A single tryptophan lay among the largely nonpolar helical side chains that formed much of the binding site on this glutathione S-transferase from Cucujiformia. Neighbouring loops and acidic residues completed the surface, which faced a 91-residue minibinder.

Target sequence: MKVKLYGTIISPPTRAVLMCAKALGVDLQLINIDLVASEQISEEFMKINPCHTIPVLEDCDGFIVSDSHAINGYLVDKYGKNDLLFPKDPKVRATINHRLHFDSSVFFVKGVNIVKPLVFGGGVQPDELETKLEVLKEVFVVVERMLEQSKSLYIAGNEFSIADFSFASTITQWNIFVPYADFPKIKSYIERIQKLPFYEANKEGLSECTTLIASFLRR

Starting binder: DDFEALIDELIRLLKRFNIDPEFVEILVRQARRSRNRRRTVKRFIRLLKRMLRDGDKDISRRRLQRIIVRMLFRRFFYNDDDDDEEIELLE

This is the structural model for those sequences.
């Protein structure tokens, strides 16, 4: 029996879970959400995810958890051969948790605030777009400072953790808005992660999502 | 009823609208990944055929690409109450 993940590789948070599962050797069955909604399909999804969000994990015993950050913590605690990706040491774990909350409430959301009006609204006026890009760029400045001040190899320390799956997916996706190559510490950080085998799980969906967003930026 | 035949028909219709080849590839990959992939493809085919029959041959490539992207992004970039009139066209 397999652990099921409801989502799509076009979703950056889904890719963060896919990278984590690959790093752990967990055999996830990705169950893609249907492109065309129907009342029956919506009702089935509502039973497993009342928040209507992706990704959602369904464990083989019927346990359900949503939000990629919570999912990845669960995967390490339940299926990890060790705790290296989410250590039990309170200080290390608190730092990782801070980075996960930062991604959720500050970093990922600032790019979503650009994508939403572009795709679902009537578009974004050029001066409004510039303001939103500046807001996102300031988050990249903060992330660059995190890496610079700590002198760490990874976002929460010198050891790779579940926070790095989230930051890798967020940074590479928002690269379309704020080129991370302009940030030397972020650039080196992403280059280190891109050499790791599990990063392969980020590539196809990143390319697809970027292509789709770029179509709204062309004139 | 062959799924590959449905995919071939979808691609032919998308070419009539000059959809960017990259978008066609992405849509086809996503349709193959869908749980209800046959139903998904059939609904796209119906939409495209309706657009051609209504004499809307000059429908902006950008409008159709927008519909595709809104469907793909609906659940992870925008997961709330807003009705999407363009998605309702597929129903």

All structures and outcomes here came from prediction, and none was measured at the bench. Each step applied one or more substitutions to the parent, the best design up to that point, and was judged against it.

The first step, Arg33Pro, replaced an arginine in binder helix 2 that touched target Ile9, hydrogen-bonded to Asn32 through a backbone contact and formed salt bridges with Glu204 and Glu208. Computed binding went down sharply. The variant could not be placed reliably on the target, plausibly because proline both removed the charge and strained the helix.

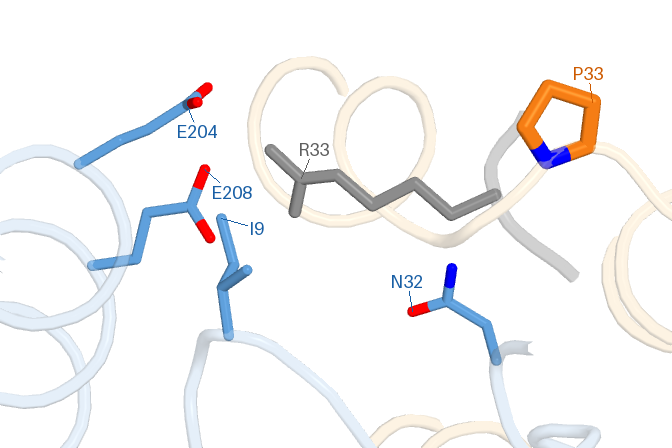
Arg33Pro laid onto the parent's pose near target Ile9, Asn32, Glu204 and Glu208, with the old side chain gray, the new one orange and target residues blue. Each close-up shows one of several predicted models, with close polar atoms joined by dashes; the text goes by what most predictions agree on, which may be fewer bonds.

Gln65Asn + Phe77Val altered helix 4, where Gln65 grazed target Ser215 and Phe77 rested against Val112, Val115 and Trp174. The pair was computed to be strongly unfavorable, and the binding mode became uncertain. Loss of the large ring from a nonpolar patch seemed the likelier cause, although neither substitution was tested alone.

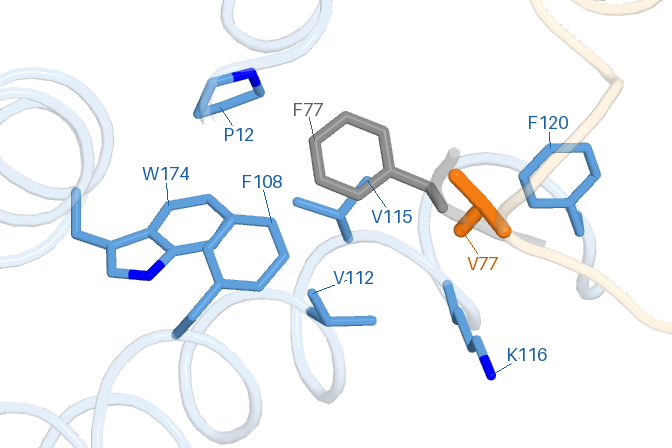
Phe77Val laid onto the parent's pose near target Val112, Val115 and Trp174.

In the same helix, Arg62Glu + Leu72Met changed an arginine hydrogen-bonded to the backbone of target Arg219 and a leucine packed against Ile10, Leu35 and Leu212. The modelled interaction got much weaker. Glu62 only brushed target Arg219, and Met72 kept just a faint contact with target Leu35. Either the lost hydrogen bond or the looser packing could have been responsible.

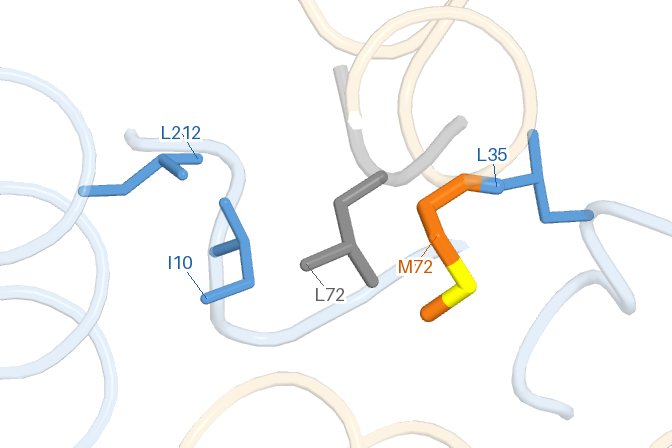
Leu72Met beside target Ile10, Leu35 and Leu212.

Arg33Ser + Arg66Tyr returned to the arginine that bridged target Glu204 and Glu208, and also replaced one lying against Phe216. Computed binding fell steeply, with no dependable arrangement of the complex. Serine, like proline, lacks the length and charge to pair with the glutamates, which suggested a shared cause, but Tyr66 may have contributed.

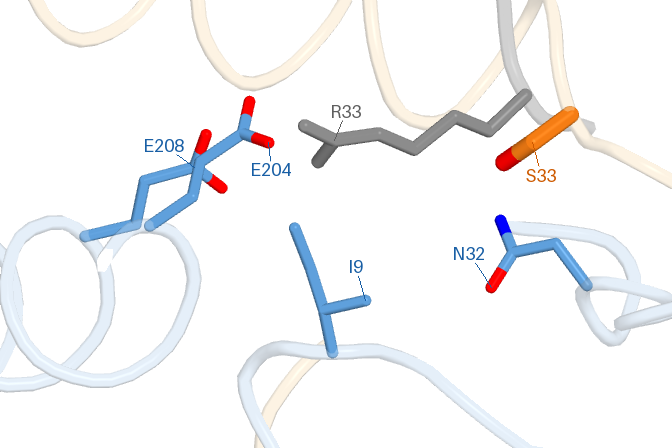
Arg33Ser near target Ile9, Asn32, Glu204 and Glu208.

Gln30His + Asn36Tyr exchanged a helix 2 glutamine, which touched target Ile10 and Leu35 and hydrogen-bonded to Glu208, and a loop asparagine hydrogen-bonded to target Asp34. This combination was computed to be unfavorable. The binder shifted, leaving His30 scarcely in reach of target Asp34 and Tyr36 against Ala37 and Ile41. The new contacts apparently did not repay the lost hydrogen bonds.

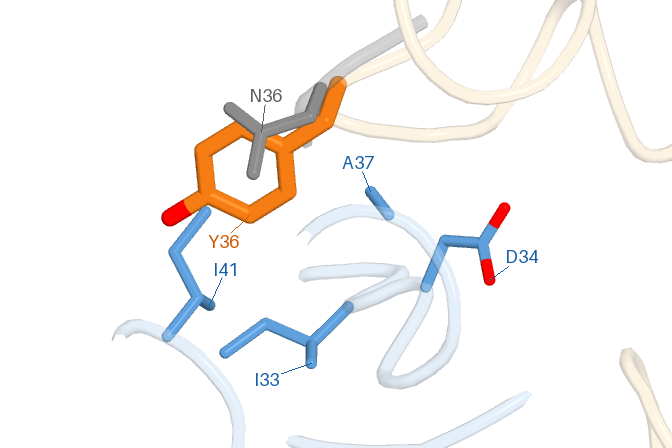
Asn36Tyr near target Asp34, Ala37 and Ile41.

Phe76Ile + Asp81Glu paired a helix 4 residue that contacted target Thr8, Ile10, Ser11, Pro12 and Ile54 with a loop residue that had no stable partner. Computed binding went up, and the variant became the parent. Ile76 retained target Thr8, Ile10 and Ser11, while binder Phe77 gained target Phe108. The smaller side chain may have let the helix settle better. Glu81 also lacked a stable partner, though its contribution was not isolated.

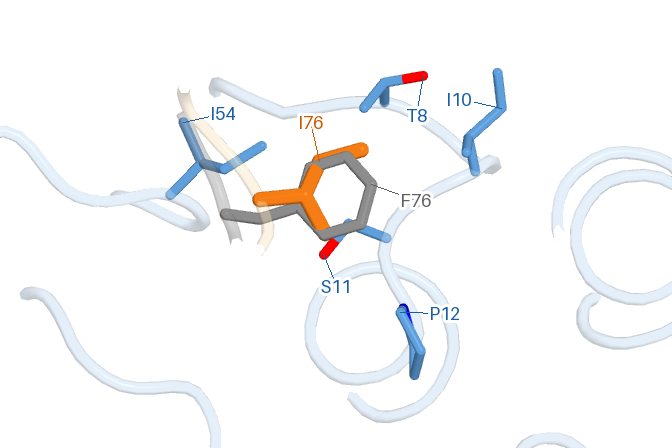
Phe76Ile among target Thr8, Ile10, Ser11, Pro12 and Ile54.

In helix 3, Arg43Trp replaced a residue lying against target Val36. The modelled interaction was essentially unchanged, and the parent was kept. Tryptophan met the same valine, suggesting that this contact did not depend on charge.

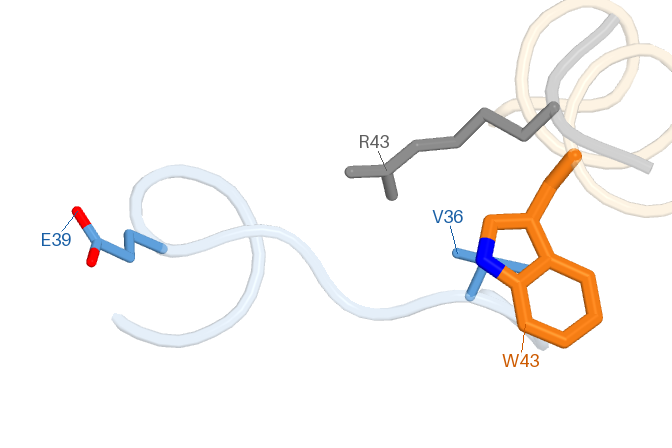
Arg43Trp near target Val36 and Glu39.

Tyr78Gly removed a side chain from the loop after helix 4, at a residue joined to target Lys116 by a backbone hydrogen bond. The modelled interaction got stronger, and the substitution was carried forward. Gly78 only skimmed target Lys116 and Phe120. Elsewhere, binder Gln30 traded a hydrogen bond with target Thr8 for one with Glu208, and binder Arg35 paired with target Asp34, while binder Arg33 lost its bridge to Glu208. A more flexible loop may have allowed this adjustment, but the local contacts did not explain the gain.

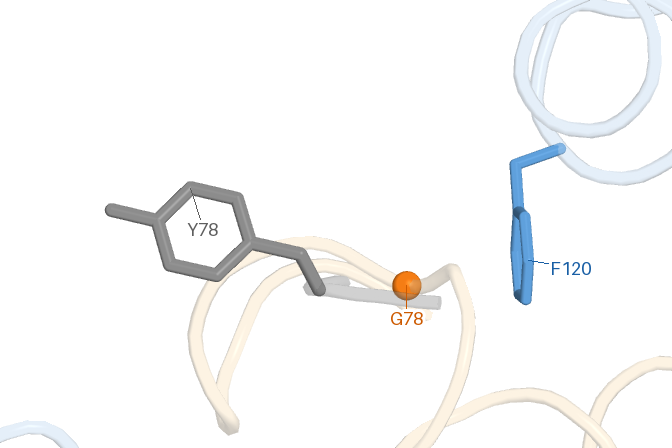
Tyr78Gly near target Phe120, with the earlier binder laid onto the new pose.

Phe73Tyr added a hydroxyl to a helix 4 ring surrounded by target Ile10, Val115, Val119, Phe120, Cys209, Leu212 and Ile213. It was computed to be highly unfavorable. The binder no longer had a well-defined position, probably because this nonpolar pocket accommodated a polar group poorly.

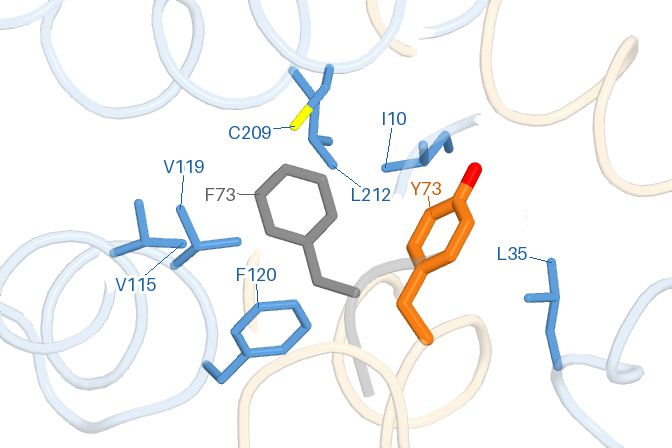
Phe73Tyr among target Ile10, Val115, Val119, Phe120, Cys209 and Leu212.

Glu22Asp + Glu86Asp shortened two acidic residues, one in helix 2 against target Thr211 and one in helix 5 without lasting target contact. Computed binding held level, so neither was retained. Asp22 hardly reached the threonine and Asp86 remained free, implying that the extra length mattered little.

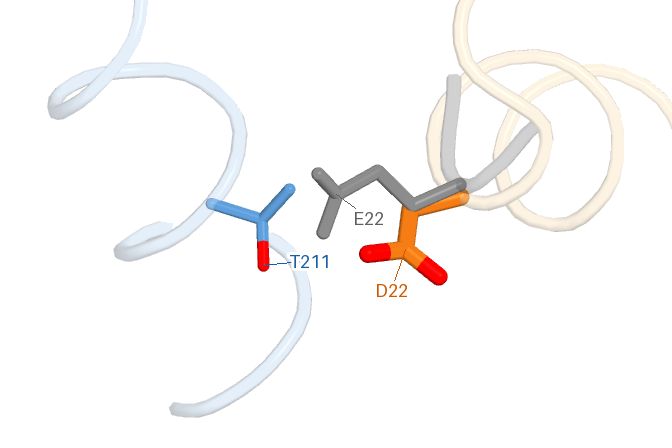
Glu22Asp beside target Thr211.

Ser34Gln + Arg75Val changed a loop serine touching target Leu35 and a helix 4 arginine lying against Ile33 and Ile54. The pair was computed to be neutral and was set aside. Gln34 added hydrogen bonds to the target backbone at Ile33 and Leu35, but binder Gln30 and Arg35 lost polar contacts, perhaps offsetting them. Val75 met both isoleucines, so nonpolar packing seemed sufficient there.

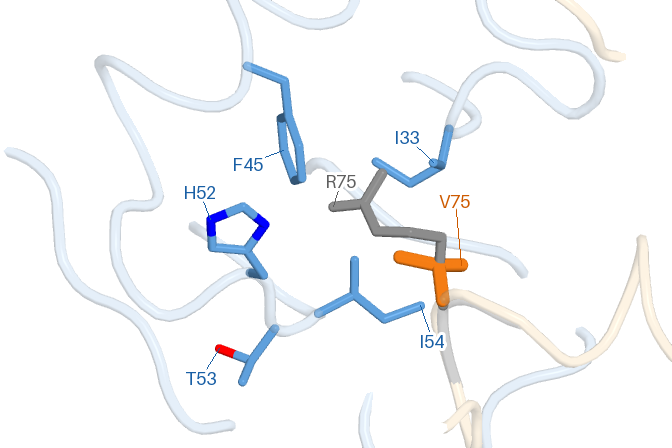
Arg75Val near target Ile33, His52 and Ile54.

Val69Ala trimmed a helix 4 residue in contact with target Val119, Leu212 and Phe216. The modelled interaction stayed about as strong, and the parent stood. Alanine reached only Phe216, suggesting that the valine's other contacts were dispensable.

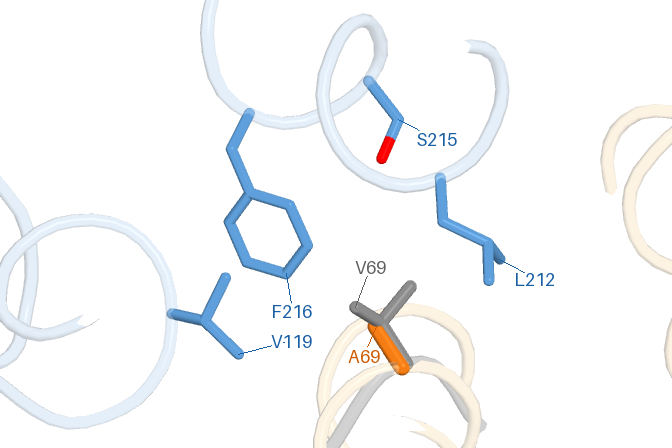
Val69Ala near target Val119, Leu212 and Phe216.

Phe73Arg placed a long, charged side chain where the ring had filled the pocket lined by target Ile10, Val115, Phe120 and Leu212. Computed binding went far down, and no credible complex emerged. As with tyrosine, the likely cost was that of burying a polar group among nonpolar residues.

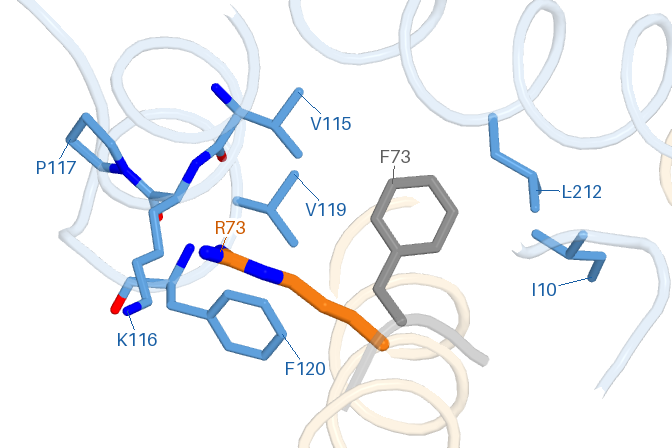
Phe73Arg laid onto the parent's pose near target Ile10, Val115, Phe120 and Leu212.

Arg29Lys + Arg35Gln altered two sources of salt bridges, Arg29 in helix 2 with target Glu204 and Glu208, and Arg35 in the following loop with Asp34. There was no appreciable change in computed binding, and the parent remained. Lys29 still paired with target Glu204, while Gln35 lay against target Ile31. The lost bridges may have been too exposed to solvent to contribute much.

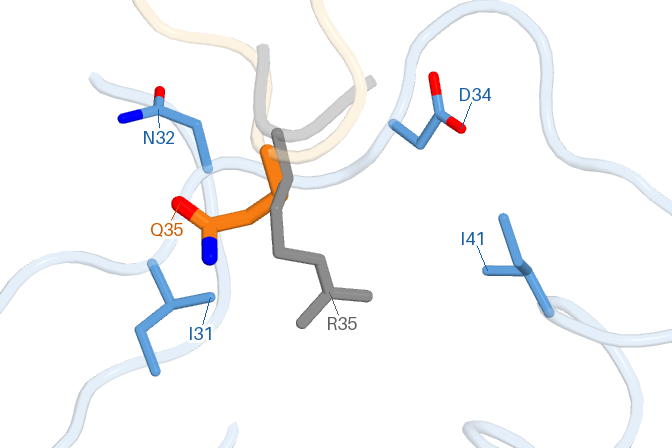
Arg35Gln near target Ile31, Asn32 and Asp34.

Gln30Met replaced the amide of a residue that touched target Ile10 and hydrogen-bonded to Glu208. The modelled interaction got weaker. Methionine packed against target Ile10 and Leu35 but made no hydrogen bond, and binder Arg35 lost its bridge to target Asp34. Together with the earlier histidine variant, this suggested a preference for glutamine's flexible, polar side chain, although the Glu208 bond itself had been lost in other steps without penalty.

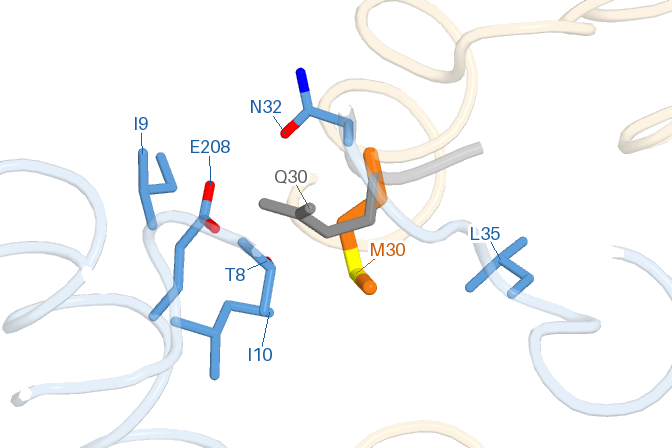
Gln30Met near target Ile10, Leu35 and Glu208.

The best design therefore carried Phe76Ile + Asp81Glu + Tyr78Gly. Its interface was predicted with confidence, and its computed binding was far stronger than that of the starting binder.

Final binder: DDFEALIDELIRLLKRFNIDPEFVEILVRQARRSRNRRRTVKRFIRLLKRMLRDGDKDISRRRLQRIIVRMLFRRIFGNDEDDDEEIELLE

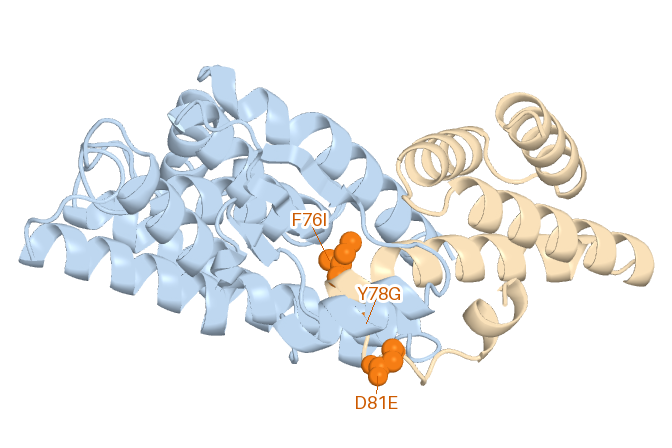
The final complex, with the target pale blue, the binder pale orange and side chains that differ from the start shown as orange spheres.

Overall, the predictions favored a nonpolar face on binder helix 4, centred on Phe73 in the pocket formed by target Ile10, Val115, Val119, Phe120 and Leu212. They also supported keeping binder Phe77 against target Trp174 and binder Leu72 against target Leu35, although both were changed only in pairs. On helix 2, they favored Arg33 facing the target's glutamates and Gln30 between target Ile10 and Glu208. Less bulk was preferred at binder position 78, as glycine, and probably at 76, as isoleucine, while positions 22, 29, 34, 35, 43, 69 and 75 tolerated the replacements tried. The choices the predictions most clearly disfavored were a polar or charged group at 73 and proline at 33, with weaker evidence against short side chains at 33 or 77 and against giving up glutamine at 30.